Engineer: What surface does this nanobody cover on its target, the probable 3-hydroxyacyl-CoA dehydrogenase of Deinococcus radiodurans?

Target: MKIKKAAVIGAGVMGAAIAAQLANAGIPVLLLDIVLPDKPDRNFLAKAGVERALKARPAAFMDNDRARLIEVGNLEDDLKKLKDVDWVLEAIIEKLDAKHDLWEKVEKVVKKTAIISSNSSGIPMHLQIEGRSEDFQRRFVGAHFFNPPRYLHLLEVIPTDKTDPQVVKDFSEFAEHTLGKGVVVANDVPGFVANRIGVYGIVRAMQHMEKYGLTPAEVDQLTGPALGRASSATFRTADLSGLDIISHVATDIGGVTPDDEDFTLTESFKNMVAGGILGDKSGSGFYKKTKDEKARPRFSTTCKPANTKTRARCACPPWTPRANLSPSATPCTPWKARKATSCAPP

Starting nanobody: EVQLVESGGGLVQPGGSLRLSCAASGFTFSFYAMAWYRQAPGKGRELVAFITSGGSTNYADSVKGRFTISRDNAKNTLYLQMNSLRPEDTAVYYCAAPYKWDETGKYTDYWGQGTLVTVSS

Co-folded model of the target and the binder:
Amino acid sequence: MKIKKAAVIGAGVMGAAIAAQLANAGIPVLLLDIVLPDKPDRNFLAKAGVERALKARPAAFMDNDRARLIEVGNLEDDLKKLKDVDWVLEAIIEKLDAKHDLWEKVEKVVKKTAIISSNSSGIPMHLQIEGRSEDFQRRFVGAHFFNPPRYLHLLEVIPTDKTDPQVVKDFSEFAEHTLGKGVVVANDVPGFVANRIGVYGIVRAMQHMEKYGLTPAEVDQLTGPALGRASSATFRTADLSGLDIISHVATDIGGVTPDDEDFTLTESFKNMVAGGILGDKSGSGFYKKTKDEKARPRFSTTCKPANTKTRARCACPPWTPRANLSPSATPCTPWKARKATSCAPP
Amino acid sequence: EVQLVESGGGLVQPGGSLRLSCAASGFTFSFYAMAWYRQAPGKGRELVAFITSGGSTNYADSVKGRFTISRDNAKNTLYLQMNSLRPEDTAVYYCAAPYKWDETGKYTDYWGQGTLVTVSS
Repeated sequence: MKIKKAAVIGAGVMGAAIAAQLANAGIPVLLLDIVLPDKPDRNFLAKAGVERALKARPAAFMDNDRARLIEVGNLEDDLKKLKDVDWVLEAIIEKLDAKHDLWEKVEKVVKKTAIISSNSSGIPMHLQIEGRSEDFQRRFVGAHFFNPPRYLHLLEVIPTDKTDPQVVKDFSEFAEHTLGKGVVVANDVPGFVANRIGVYGIVRAMQHMEKYGLTPAEVDQLTGPALGRASSATFRTADLSGLDIISHVATDIGGVTPDDEDFTLTESFKNMVAGGILGDKSGSGFYKKTKDEKARPRFSTTCKPANTKTRARCACPPWTPRANLSPSATPCTPWKARKATSCAPP
Repeated sequence: EVQLVESGGGLVQPGGSLRLSCAASGFTFSFYAMAWYRQAPGKGRELVAFITSGGSTNYADSVKGRFTISRDNAKNTLYLQMNSLRPEDTAVYYCAAPYKWDETGKYTDYWGQGTLVTVSS
């Protein structure tokens, strides 16, 4: 699947900013919004969206000439142009009736090979596609950008139980390779989630790790290959995703549900993020790479096991079967709470 | 210039029926989804039902099977037939279209003035 032309429906803050990021990536964009009855310019909202993006701080366009890739229009006059796009992304008002009405119209005109997406964070994807054909539902996948889209690396890809897995794969590859996004596949649950279940799992693992004195490596051995799961375990997955992104998402969820302890970040994690320990992209996170990267990747930890005061908190192999493992890392020296910065790379 | 004017509210006994109407003007009615909301005393507005421009309907669980939303695009009119009314259906009922640009640059609904429905013995 190749996305050579996109449409963005909704020219508000997010829709216009996403259109700008697509234009930065060299993708022609059709930007549509409603007709305002009291404006003589029927394309007023889409034009205002582009003007807002041109004036945005921080800059939404890498070069303002990129705005020439954005064709503005409106849903009454220009919906038929969706026949020519490979991806339709909705960023309209967070109302189910508006989204149902939109999808009814889009289904009638959109190319049969197009991917169809919603940027919604508040309305479950499965509710939006009720009443659509099986063919439409198979091609529908949530695509949740974070504001501002040019600068926030994370993109949530939210399949429904009807989404074709090949669409998820193809779209994720496009998002990663063309848009430069860090993709997280999230569950279709009500409310905000950079996968609420995935972030819940990471946050709860951090809380329990501290409560029971386990290391990230011990937790990952219990939650990764030893349990027959994928090669990336909880804290290794967190390092791949970026600890600043996890912190941002958990904080946003906590702002919406402040009494939910399941999303309360530990102080040690907050200190890691504040100290620039952000995962693989920063060279260390819950793990860090040893000098012998070619032989077997090993990562350092920042937590103390209850019975390993001199352990290699930063070097325990997290998920390799014990039969194949020679711990090349020695146990790290114990790290103090104020010395958490001394556990960070010098 | 967008106007949504509700009518048909009143006092009715439990188990009774009412039909609400909403006359719409100032926009292309047939192109947009329309909705009924209600607001009971001391509560926020809640969605009752919506109908898409193509006629597909959706209902809150509390009214499913008792209420019917419909539209007449030739008359620019939205309807809510309410049957088997209960005291908890007592509220001001509002007609809504979800595409108003407000002064802060956000999209909000266009709202009518509301019509009061009281279900009491």

Analyst: It covers a helix bearing the target's acidic D97, D101 and E104, plus loops carrying I34, L75 and I93. All structures and binding changes here are computational predictions, not observations. Numbering runs sequentially along each chain, without an antibody scheme.

Engineer: Each step mutates the binder's current lead, initially the starting sequence. In which direction does K106→T push predicted binding?

Analyst: Probably downward, so the start remains the current lead. Neither side chain at this CDR3 position keeps a steady contact with the target. The pose shifts, but the contacts do not explain the result.

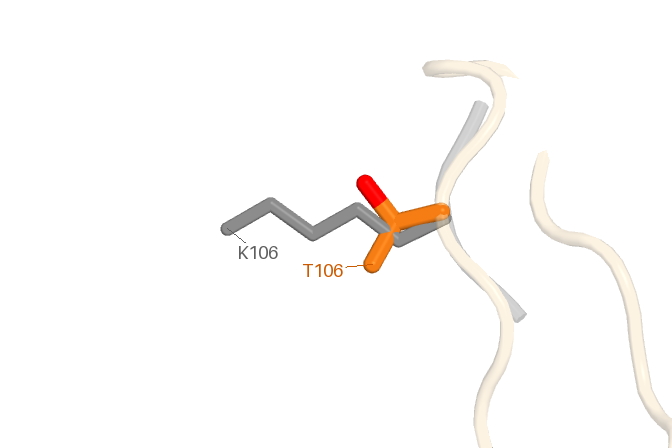
K106→T, with the old side chain gray and the new one orange; target residues, otherwise blue, are too distant to draw. Here and below, any dashes link polar atoms that lie close in one sampled model; the text goes by what most predictions agree on, which may be fewer bonds.

Engineer: Do F31→Y and S56→R strengthen the binder's hold?

Analyst: No, predicted binding weakens, and both are dropped. In CDR1, Y31 keeps phenylalanine's contacts and adds a hydrogen bond to the backbone of target L75. In CDR2, R56 trades serine's bond to target E104 for bonds to target H100 and E130, and lies near the target's positive R132. Repulsion may contribute, though the pose also shifts and neither mutation is isolated.

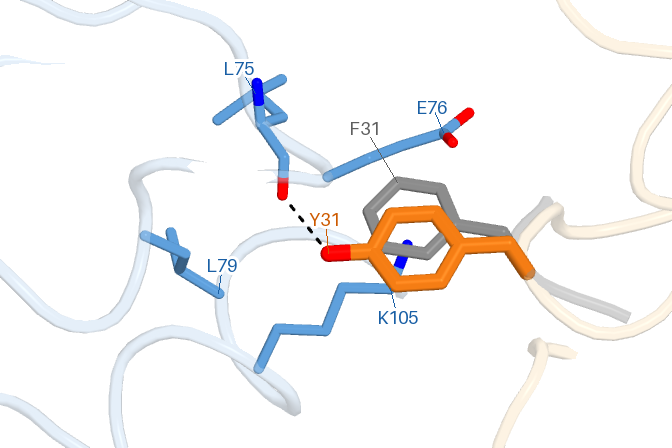
F31→Y with target L75, E76, L79 and K105.

Engineer: Does Y99→V reduce affinity?

Analyst: Yes, it reduces predicted affinity, so tyrosine stays. This CDR3 ring rests against target I34 and A98, whereas valine only grazes target I34, L36 and P37. Valine is probably too small to fill the space.

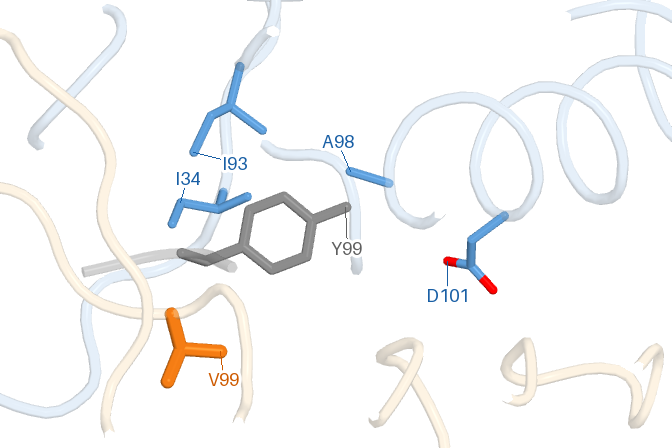
Y99→V with target I34, I93, A98 and D101.

Engineer: Is complex formation favoured or disfavoured by Y99→W with W101→H?

Analyst: Favoured in the model, making this the current lead. W99 keeps tyrosine's contacts, reaches target L75, I92 and I93, and hydrogen-bonds to target D33. Binder H101 retains target L45, exchanges target L36 for A11 and G12, and also bonds to D33, which binder Y107 releases. The larger ring at 99 plausibly fills the hydrophobic patch better, and both new rings offer an NH to the aspartate, but their contributions cannot be separated.

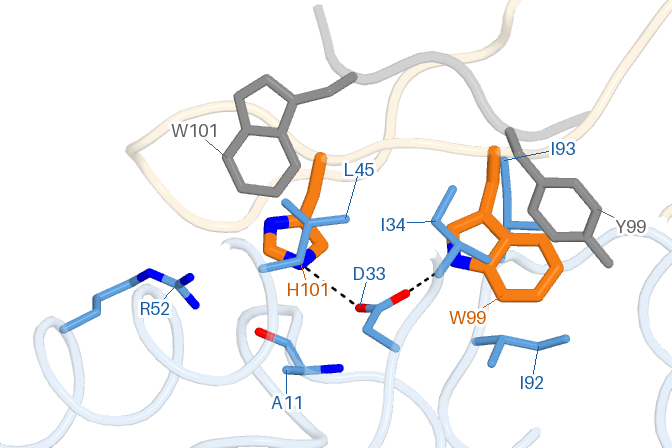
Y99→W and W101→H with target A11, D33, I34, L45, R52, I92 and I93.

Engineer: Which way do N58→S and T104→S push binding?

Analyst: Nowhere much in the prediction, so neither is kept. Position 58 in CDR2 loses a faint contact with target E130, while either residue at 104 in CDR3 just brushes target V13 and R52. Little seems to be at stake.

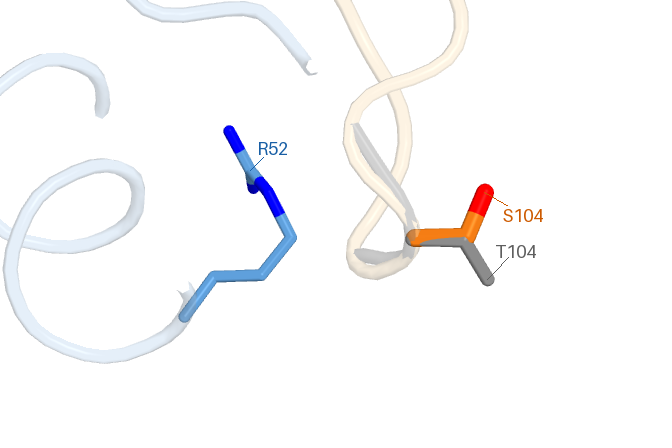
T104→S with target R52.

Engineer: Do S56→K and A97→Q tighten the hold?

Analyst: No, modelled binding is probably weaker, and the current lead stands. Like arginine earlier, K56 forfeits the bond to target E104 and brings positive charge near target R132, suggesting that serine suits this spot better. However, Q97 in CDR3 also loses alanine's light contact with target K95, so the cause is uncertain.

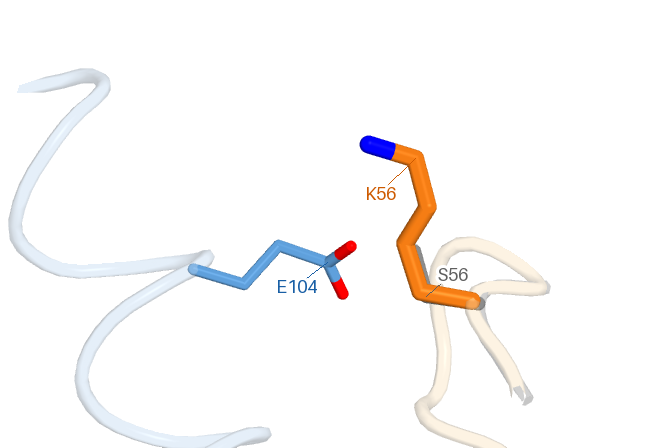
S56→K with target E104.

Engineer: Do S53→Y, W99→Y and H101→W reduce affinity?

Analyst: Yes, predicted affinity falls sharply, and all are discarded. No reliable pose emerges, so the new contacts are unknown. The mutations undo the earlier CDR3 gain and replace a CDR2 serine that hydrogen-bonds to target D101 and K105. Since only Y53 distinguishes this variant from the start, its ring may be too bulky beside the helix.

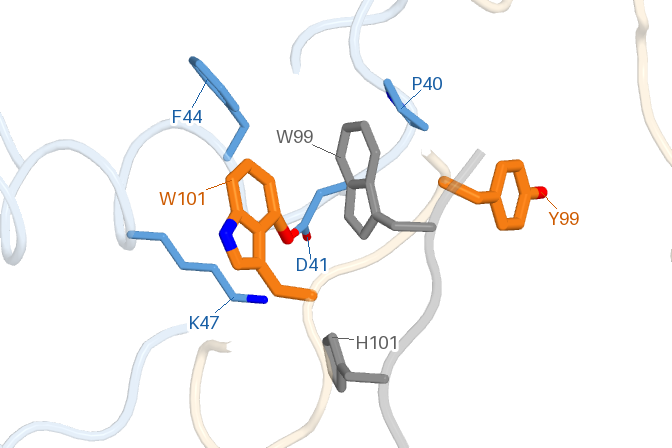
H101→W and W99→Y, with the old binder overlaid on the new pose, beside target P40, D41, F44 and K47.

Engineer: Do T104→S and K106→V favour or disfavour the complex?

Analyst: Neither; computed binding is about the same, and the current lead stays. Position 104 still skims target V13 and R52, and V106 loses lysine's marginal contact with V13. Binder E103 gains packing against target F44, without evident benefit.

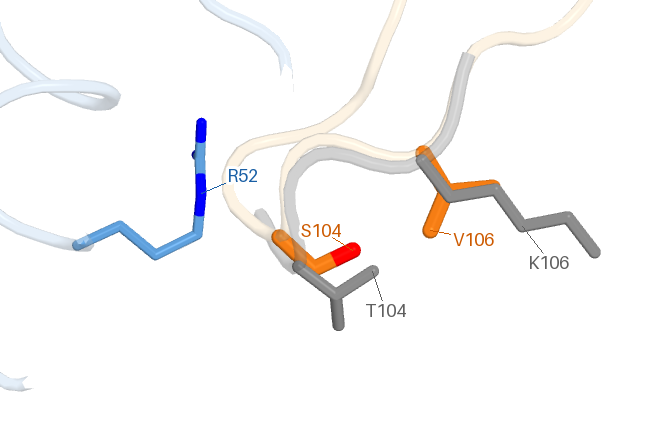
T104→S and K106→V with target R52.

Engineer: In which direction do A35→S, A97→S and K100→Q move binding?

Analyst: Upward, by prediction, and all are carried forward. In CDR1, alanine merely rests against target D97, whereas S35 hydrogen-bonds to it, a natural pairing of hydroxyl and carboxylate. Positions 97 and 100 lose faint contacts with target K95 and I34, respectively, while binder E103 gains a salt bridge to target K39. The new polar contacts may explain the gain, but no mutation is isolated.

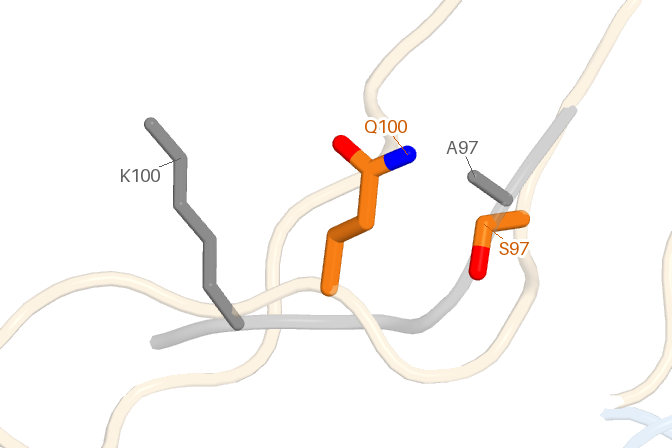
K100→Q and A97→S, with the old binder overlaid on the new pose and no target residue near enough to draw.

Engineer: On this background, do T104→S and K106→V strengthen the hold?

Analyst: Yes, slightly, in the model, and both join the current lead. S104 keeps threonine's backbone hydrogen bond to target R52. V106 now brushes target V13, and binder G105 forms a backbone-to-backbone bond with that residue, although bonds to target K95 and E104 are lost elsewhere. The same pair is neutral on the earlier background, so its value may depend on how the loop already sits.

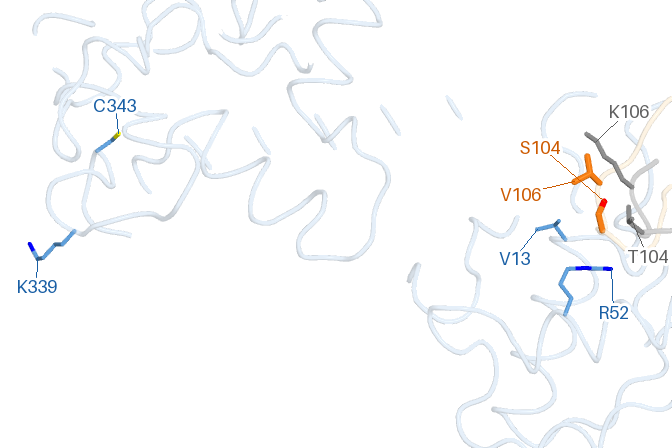
T104→S and K106→V with target V13, R52, K339 and C343.

Engineer: Do N58→S and S97→A lower affinity?

Analyst: Yes, expected affinity drops, so neither is adopted. Position 58 has no steady contact either way, and A97 retains the backbone bond to target K95, so direct contacts offer no explanation. Elsewhere, binder Y37 loses its bond to target D97 and packing on the helix thins, perhaps outweighing new bonds from binder Y107 to target A11 and G12.

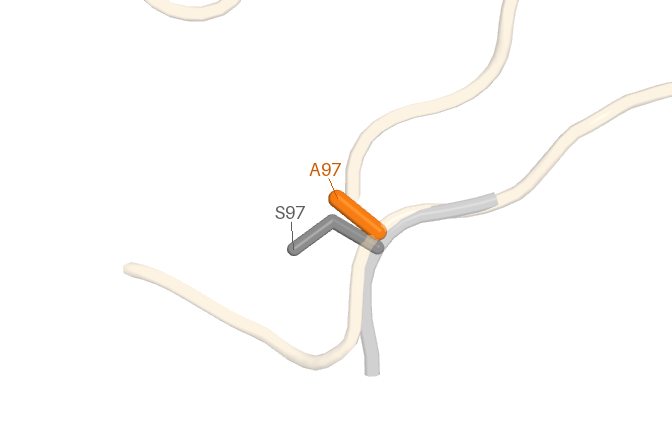
S97→A, with no target residue near enough to draw.

Engineer: Is the complex favoured or disfavoured by N58→S, S97→V and Q100→T?

Analyst: Strongly disfavoured in the prediction, and the current lead holds. S58 makes no steady contact, and T100, like glutamine, only grazes the target. V97 loses the backbone bond to target K95, and binder A33 and Y37 lose bonds to target D101 and D97, despite gains elsewhere. The branched valine and threonine might distort CDR3.

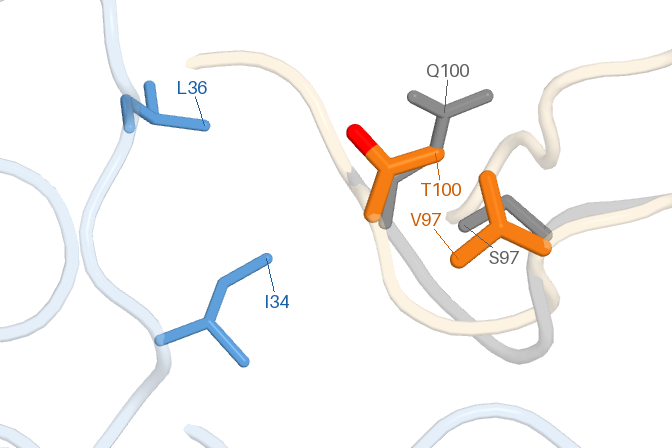
Q100→T and S97→V with target I34 and L36.

Engineer: Where do N58→S, S97→A and Q100→K push binding?

Analyst: Predicted binding stays about level, so the current lead is unchanged. S58 remains free of steady contacts, A97 loses the bond to target K95, and K100 lightly meets target I34 and L36. Binder Y37 again loses its bond to target D97. Only K100 separates this from the N58→S, S97→A variant, so lysine appears to offset that loss, though its sparse contacts do not show how.

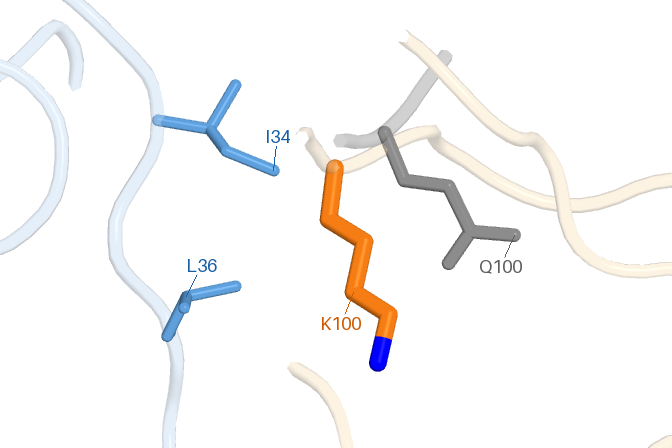
Q100→K with target I34 and L36.

Engineer: Does A33→K strengthen the binder's hold?

Analyst: No, modelled binding is far weaker, and alanine stays. In CDR1, A33 sits against target D101 and bonds to it through the backbone. Lysine gains a salt bridge to target D97, but loses that backbone bond and approaches the target's positive K95. Binder S35 and Y37 also lose their bonds to D97. The long, charged side chain seems to disrupt more than it adds.

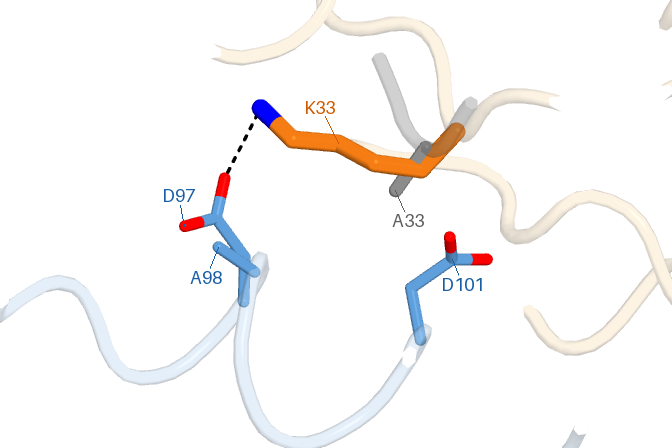
A33→K with target D97, A98 and D101.

Engineer: Which design is best overall?

Analyst: The one carrying A35→S, A97→S, Y99→W, K100→Q, W101→H, T104→S and K106→V. It is predicted to bind far better than the start, with a confidently modelled interface.

Final nanobody: EVQLVESGGGLVQPGGSLRLSCAASGFTFSFYAMSWYRQAPGKGRELVAFITSGGSTNYADSVKGRFTISRDNAKNTLYLQMNSLRPEDTAVYYCASPWQHDESGVYTDYWGQGTLVTVSS

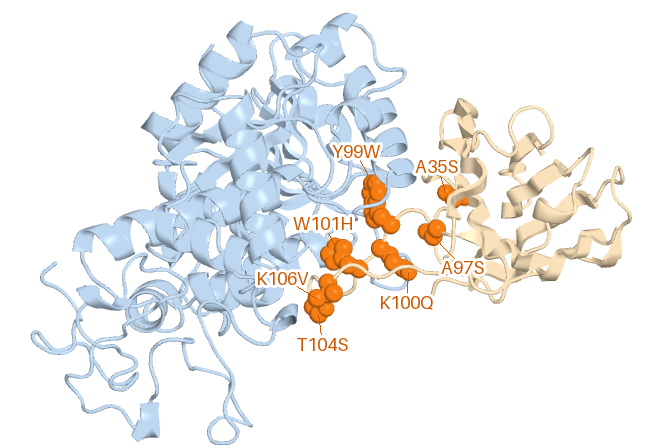
The final complex, with the target pale blue, the binder pale orange and side chains differing from the start as orange spheres.

Engineer: What does this target want from a binder?

Analyst: Along the acidic helix, the predictions favour mostly small, neutral side chains and hydroxyl groups. Binder S35 and Y37 bond to target D97, binder S53 and the A33 backbone to target D101, and binder T52 and S56 to target E104.

On the hydrophobic loops they favour aromatics: binder F31 against target L75, binder W99 against target I34, L75 and I92, and binder Y107 against target I92 and I93. Binder H101 supplies a polar ring for target D33, while the binder's backbone at 97, 104 and 105 bonds to target K95, R52 and V13, respectively.

The predictions argue against lysine at binder position 33 and valine at 99. Combined mutations also cast doubt on positive charge at 56, bulk at 53, and valine or glutamine at 97. Although the helix is acidic, target K95 and R132 lie close by, and neutral hydrogen-bond donors appear to suit it better than added positive charge.